# A nanobody against a DUF960 domain-containing protein

Target, a DUF960 domain-containing protein or one domain of it: MINTDMYITKGIQEHFSVPVQQVLWNIVMQREREAKKQGIKPDYLSVFHIRDTENKDEACIKLLQEEPPYSYKYRIKTKETFKKRKVYVIREDRNDIGSSYFVMLLPEEY

Starting nanobody (VHH): QVQLVESGGGLVQPGRSLRLSCAASGYTLANAILAWYRQAPGKQRELVASIFRGGSPIYADSVKGRFTISRDNGKNTVYLQMNSLKPEDTAVYYCNVPRKGYWGQGTQVTVSS

The two are predicted to dock like this:
């Protein structure tokens, strides 16, 4: 069950709406699933850049990972304005038991 | 050789508190993410709390509001303050450096009337 292995910090709770959080979770999980099918282990660190666009009802979300290199860009419909423009999601692997948990946090909380 | 040594476990009555410590040798904890796990008999090991380099914590729902994870980088030690203990908190508690796979040997906590 996704919610038992996914955590957010106080900073995320205070600065990002639940709908935005869910979009970021969906992107991470999609990346994890697709990489697994390809036999690739994604970087434990996902860096999200979230920016307003020229359209008031839109934001751009870019996912970056470094090793292996990966990037993907989404456009989402939203009326929100983003004051925090960078979000991390980290995966912590439990190598001994073959499972993982994920934490969404602000860069300054890392 | 890296060693993590837990201490502070014991037998306590429900509603009481314990403070667990985990001291590291052979590895500097200051730049690490640290975690406490627990394992009850017949159950899988589960995350209790984790603390990031900057001091931000996360907690399992079952302990939120009762347990506090903290670190003292000067003493190379991570702590778990466990308040309002319940029988379901009975387990062996392990400290862990998640990304390195380092584990302590564990300390028993038993909460029983």
């Amino acid at each position: 069950m996704i919610n038992t292995d996914m955590y957010i910090t106080k900073g995320i709770q205070e600065h990002f709406s639940v709908p935005v959080q869910q979009v970021l979770w969906n992107i991470v999980m999609q990346r994890e699933r697709e990489a697994k099918k390809q036999g690739i282990k994604p970087d434990y660190l996902s860096v999200f850049h979230i920016r307003d666009t020229e359209n008031k009802d839109e934001a751009c979300i870019k996912l970056l990972q470094e090793e292996p290199p990966y990037s993907y860009k989404y456009r989402i419909k939203t009326k929100e304005t983003f004051k925090k423009r960078k979000v991390y999601v980290i995966r912590e692997d439990r190598n001994d038991i073959g499972s993982s948990y994920f934490v969404m946090l602000l860069p300054e909380e890392y | 050789q890296v060693q993590l040594v837990e201490s502070g476990g014991g037998l306590v009555q429900p509603g009481r508190s314990l403070r667990l410590s985990c001291a590291a040798s052979g590895y500097t904890l200051a730049n690490a993410i640290l975690a406490w796990y627990r394992q009850a008999p017949g159950k899988q090991r589960e995350l209790v709390a984790s603390i990031f380099r900057g001091g931000s914590p996360i907690y399992a729902d079952s302990v939120k509001g009762r347990f506090t994870i903290s670190r003292d980088n000067g003493k190379n030690t991570v702590y778990l303050q466990m308040n309002s203990l319940k029988p379901e908190d009975t387990a062996v508690y392990y400290c862990n450096v998640p990304r390195k796979g380092y584990w302590g040997q564990g300390t028993q906590v038993t909460v029983s009337s």

The target site comprised strand residues Y7, I8, I90, E92, R94, Y101, V103 and L105, helical Q13, E108 and E109, and loop residues T9, Y44, D96, I97 and Y110. Numbering is sequential along each chain, not an antibody scheme. All structures and outcomes here were computed, and none was measured in a laboratory. Each variant was made from and compared with the incumbent, the best design at that point.

## CDR2 and neighbouring CDR1

F52Y, in the binder's CDR2, was expected to enhance affinity and became the incumbent. The phenylalanine had rested on target I90, V103, L105 and Y110. Tyrosine kept all but I90 and added a hydrogen bond to target E92, while binder Y37 gained contact with target I97. The hydroxyl probably helped by reaching a carboxylate beside the hydrophobic patch.

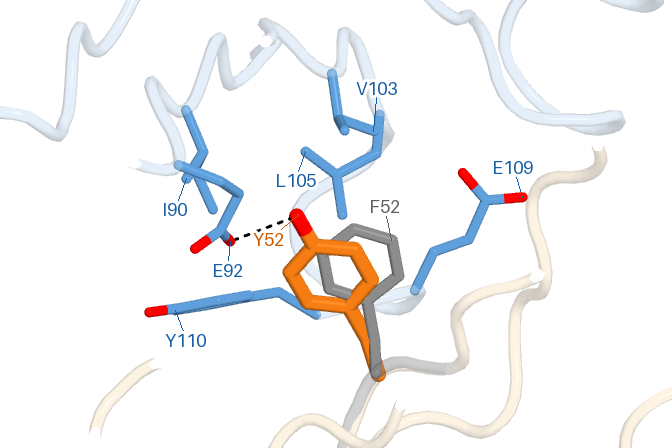
F52Y, with the old side chain gray, the new one orange, and target I90, E92, V103, L105, E109 and Y110 blue. These views use one predicted model apiece and draw its polar contacts as dashes; the text counts only contacts that most of the models share.

R53G, next in the loop, was predicted to be severely damaging. The arginine had only grazed target Y110, yet the variant could not be placed reliably. So faint a contact did not explain this; glycine may have loosened the loop.

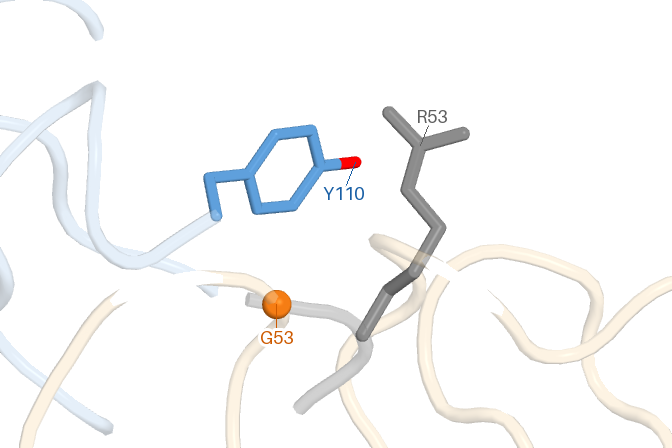
R53G beside target Y110.

With S56V, also in CDR2, predicted binding was weaker. Serine had hydrogen-bonded to target E109, whereas valine only pressed against it and target T9. The backbone hydrogen bond between binder G54 and target Y110 also disappeared. A larger, wholly nonpolar group may have suited this polar spot poorly.

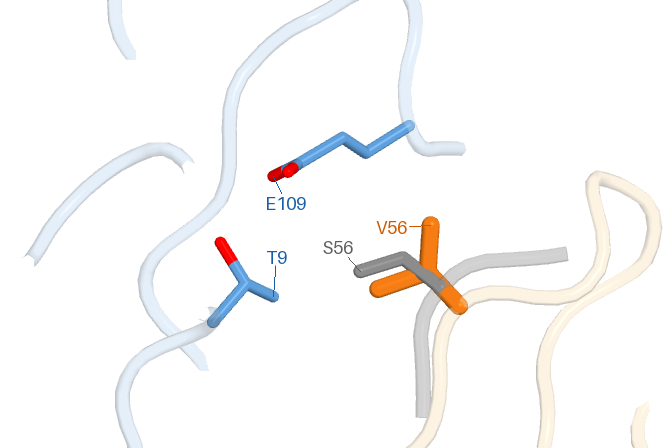
S56V with target T9 and E109.

The CDR1 substitution I33T was predicted to be tolerated. Isoleucine had brushed target E92 and Y110, and threonine made no lasting contact. Binder G54 again lost its backbone bond to target Y110, so that bond appeared dispensable.

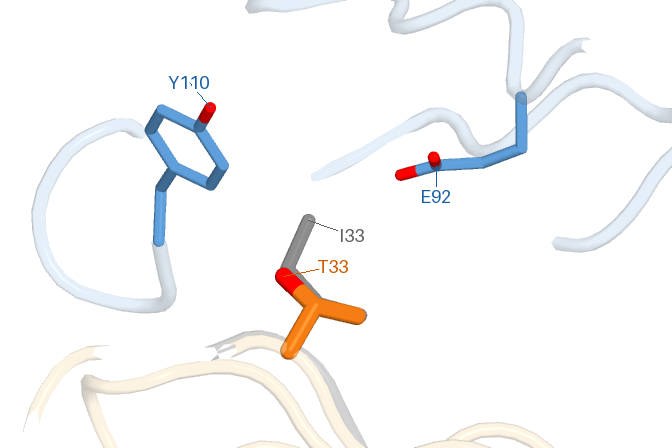
I33T near target E92 and Y110.

Y52Q was far inferior by the score. Tyrosine's bond to target E92 and its packing on V103, L105 and Y110 gave way to an uncertain binding arrangement. Glutamine can donate hydrogen bonds, but presumably could not replace the ring's broad nonpolar face.

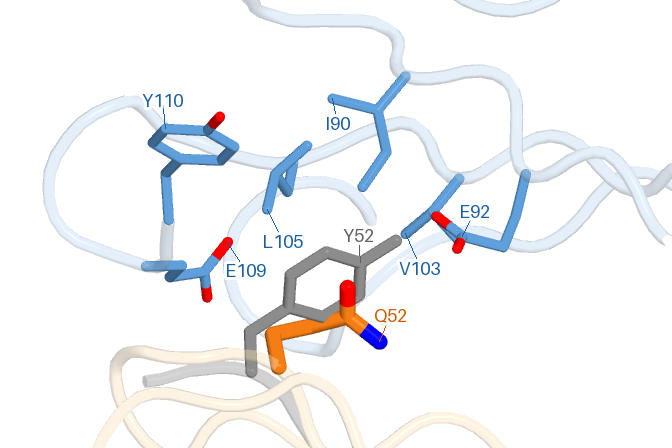
Y52Q among target I90, E92, V103, L105, E109 and Y110.

G54Q, in CDR2, left predicted binding essentially unchanged. Glycine's backbone bond to target Y110 was replaced by glutamine lying against target E109 and Y110, apparently an even trade.

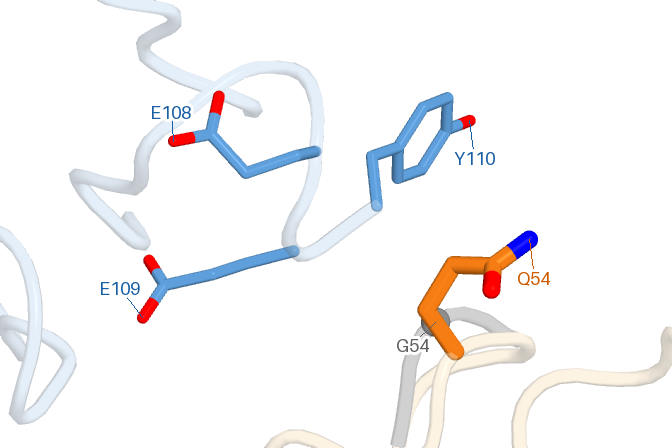
G54Q with target E108, E109 and Y110.

S56A was predicted to be advantageous and joined F52Y in the incumbent. Alanine gave up serine's hydrogen bond to target E109 and nestled against T9 and E109. Valine had touched the same residues, which suggested that a compact fit mattered more than the bond.

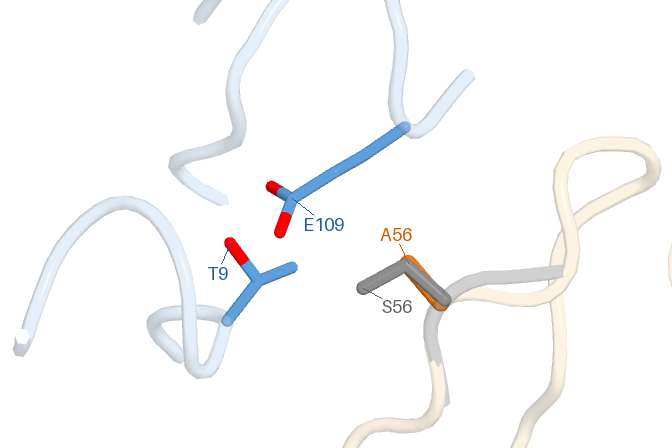
S56A with target T9 and E109.

Predicted binding was stronger with G54S, which was also carried forward. Where glycine had bonded to the backbone of target Y110, serine bonded to the backbone of target E109 and packed against that residue. A short polar side chain seemed well matched to this exposed main chain.

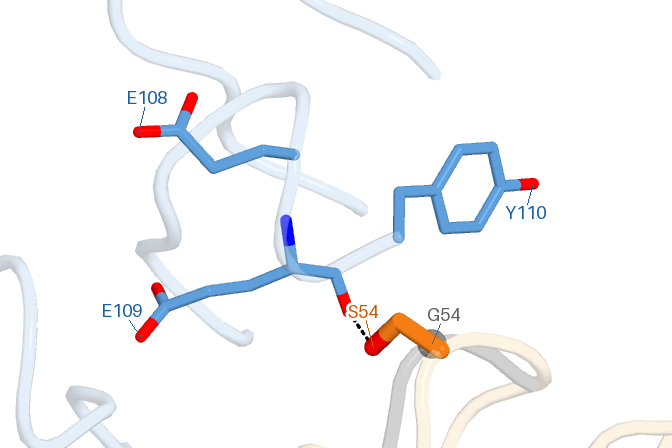
G54S with target E108, E109 and Y110.

## CDR1, CDR3 and the flank of CDR2

L29F, in CDR1, had no clear effect on predicted affinity. Neither leucine nor phenylalanine held a contact with the target, so the added ring evidently had nothing there to engage.

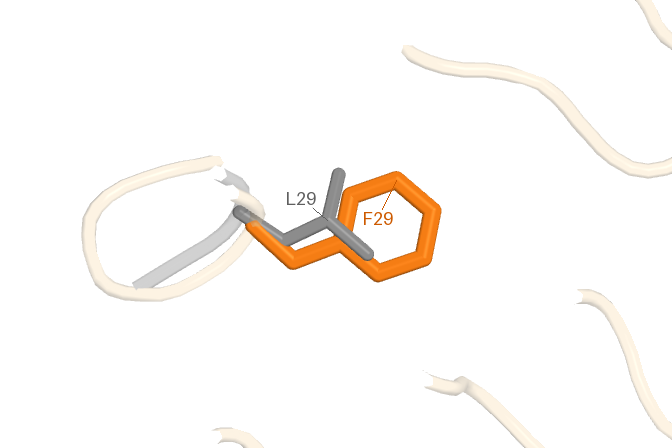
L29F, with no target residue close enough to be drawn.

The CDR3 substitution N96H was expected to reduce affinity. Asparagine had hydrogen-bonded to target R94, while histidine found no steady partner. Binder Y37 also lost its bond to R94 and its contact with target I97, and binder I58 left target Y101. The small amide probably helped hold the arginine where its other partners could reach it.

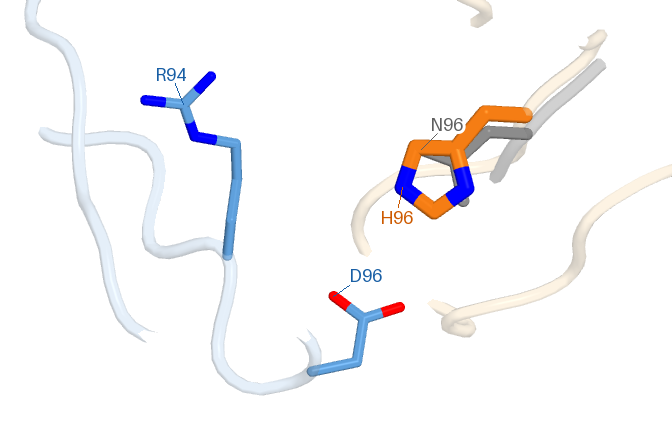
N96H with target R94 and D96.

A30S, in CDR1, was neutral by the score. Alanine had made no persistent contact with the target, and serine's hydroxyl added none.

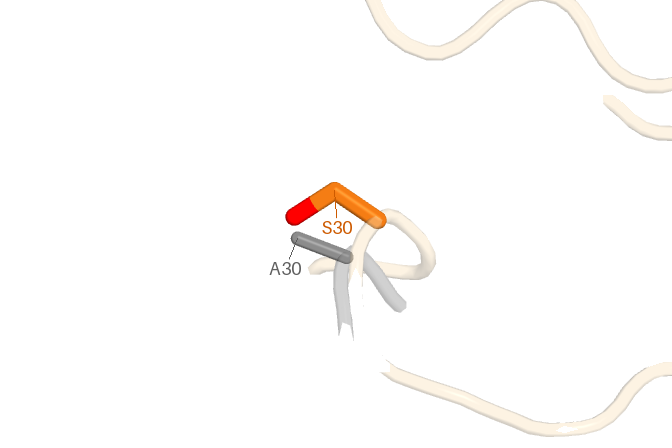
A30S, with no target residue near enough to be shown.

P57G was predicted to be tolerated in CDR2. Both residues just skimmed target T9, and proline's rigidity did not appear necessary.

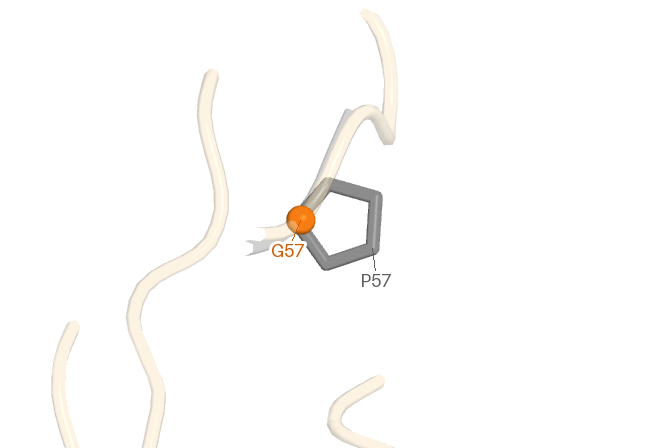
P57G, with no target residue close enough to be drawn.

## The strand-facing residues and their surroundings

With Y52R, predicted binding was much weaker. Arginine might in principle have paired with target E92, tyrosine's hydrogen-bond partner, but no dependable complex emerged. A flexible, charged chain was probably a poor cover for target V103 and L105.

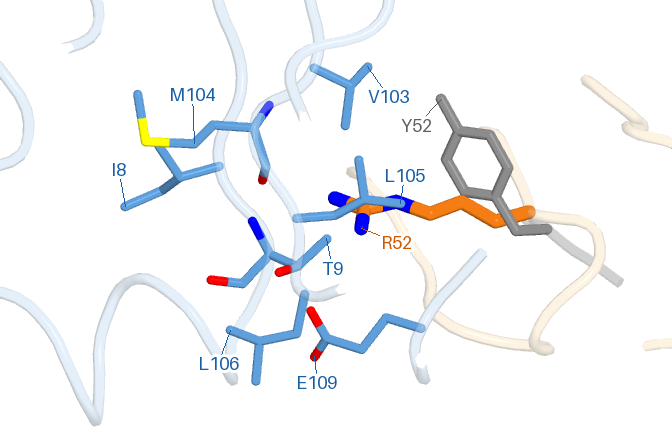
Y52R laid onto the earlier design's pose, with target I8, T9, V103, M104, L105, L106 and E109.

I33A was inferior by the score. Isoleucine's light touch on target E92 and Y110 vanished, and binder P98 lost contact with target R94. Threonine had been tolerated without steady target contact, so a branched side chain may have served mainly to support the binder's own loops.

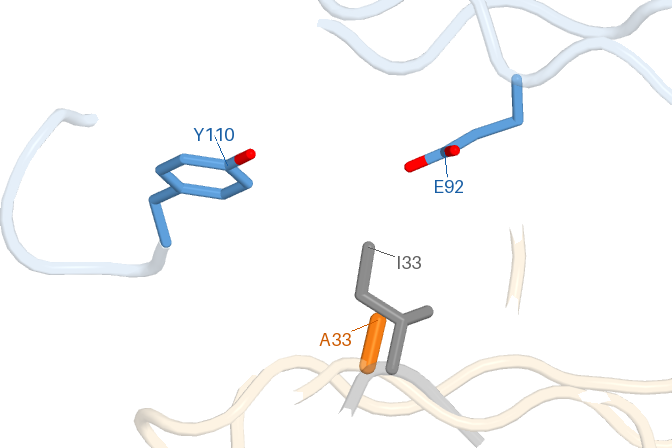
I33A near target E92 and Y110.

I58L, in CDR2, was predicted to be damaging. Isoleucine had packed against target Y7, Y101 and V103, and leucine kept Y7 and V103 but missed Y101. Since the two are isomers, shape rather than hydrophobicity was the likely cause.

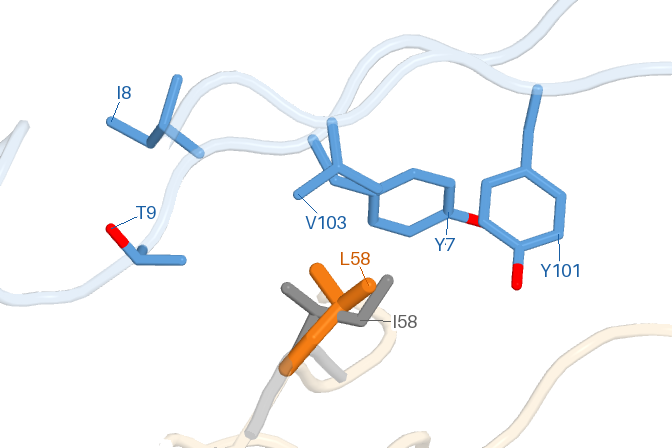
I58L with target Y7, I8, T9, Y101 and V103.

Predicted affinity held about level with A56T, and alanine stayed. Threonine retained the contact with target E109, reached T9 and hydrogen-bonded to the E109 backbone. That bond may have offset its valine-like bulk, although valine had been tested before G54S was present.

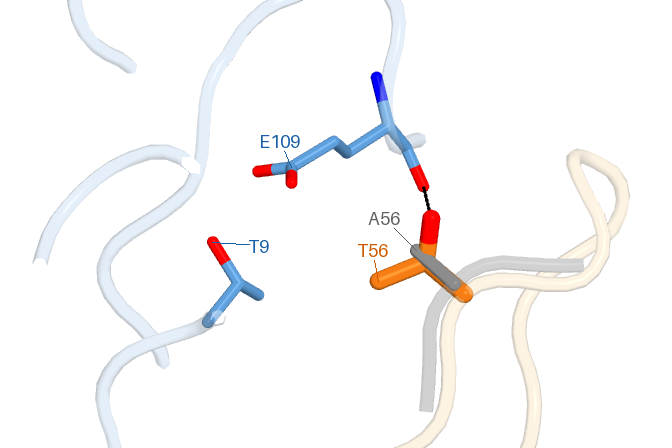
A56T with target T9 and E109.

Y59I, in CDR2, made little difference by the score. Both residues only grazed target Y7. Binder I58 lost contact with target Y101 here too, so that loss alone probably did not account for the I58L result.

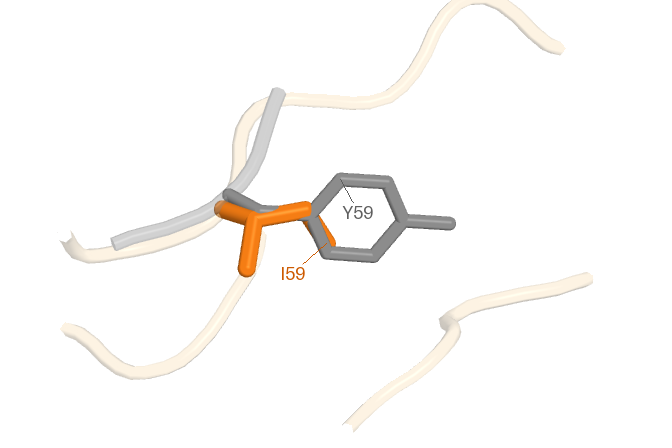
Y59I, with no target residue near enough to be shown.

Y52W was expected to reduce affinity sharply. Tryptophan covered target I90, E92, V103, L105 and Y110, but lacked tyrosine's hydrogen bond to E92. Binder R53 gained packing on target Y110, binder S54 a backbone bond to it, and binder R99 packing on target E92, while binder I58 lost target Y101. The contacts did not explain so large a drop; the bigger ring may have crowded E92 without satisfying its carboxylate.

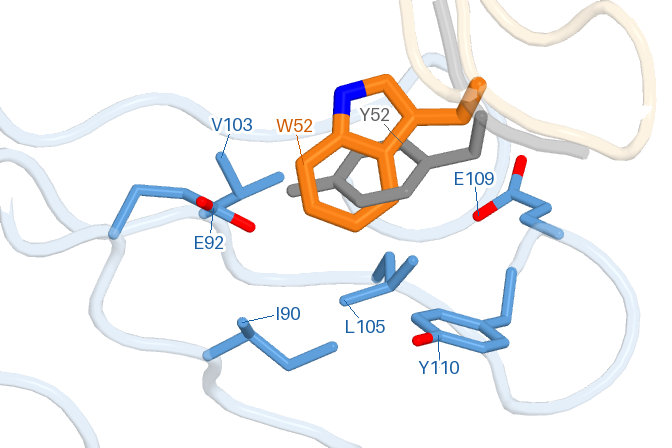
Y52W among target I90, E92, V103, L105, E109 and Y110.

Predicted binding was weaker with S54H. Serine's packing and backbone hydrogen bond at target E109 shifted to Y110 with histidine. The ring was perhaps too bulky and rigid for a place where flexible glutamine had matched glycine.

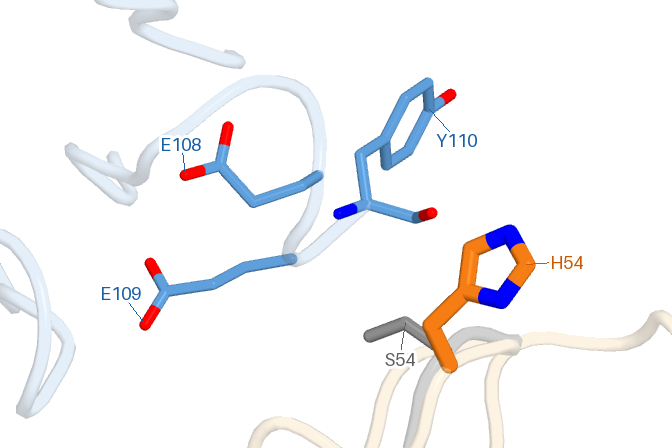
S54H with target E108, E109 and Y110.

## The whole interface

The best design carried F52Y+G54S+S56A. It was far superior to the start by the score, and its interface was predicted with confidence.

Final nanobody: QVQLVESGGGLVQPGRSLRLSCAASGYTLANAILAWYRQAPGKQRELVASIYRSGAPIYADSVKGRFTISRDNGKNTVYLQMNSLKPEDTAVYYCNVPRKGYWGQGTQVTVSS

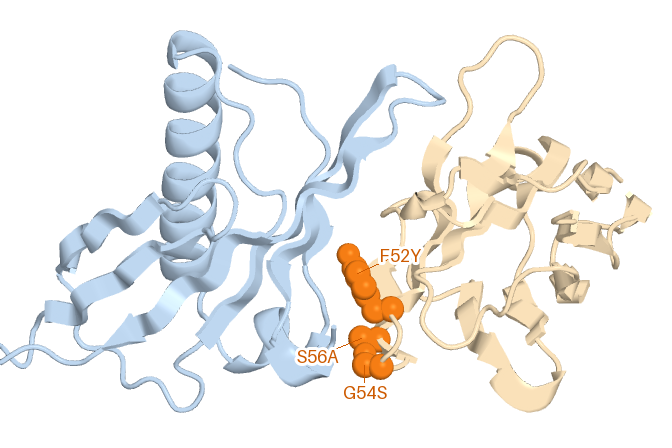
The final complex, with the target pale blue, the binder pale orange and the side chains that differ from the start as orange spheres.

The predictions favored an interface centred on binder Y52, with its ring on target V103, L105 and Y110 and its hydroxyl bonded to E92. Around target E109 they favored small binder residues: serine at 54, and alanine or threonine at 56. Isoleucine at binder 58 suited target Y7, Y101 and V103, while asparagine at binder 96 joined binder Y37 and P98 around target R94.

Other binder contacts were never tested by substitution. L47 lay against target Y7 and Y101, and W103 hydrogen-bonded to target D96. R99 formed a salt bridge with target E92, bonded to Y110 and packed against Y44.

In the binder, the predictions argued most strongly against glutamine, arginine or tryptophan at 52 and glycine at 53. They also disfavored histidine at 54 or 96, valine at 56, leucine at 58 and alanine at 33. The substitutions tried at 29, 30, 57 and 59 mattered little. Overall, the modelled target rewarded a close fit and well-placed polar groups more than extra bulk.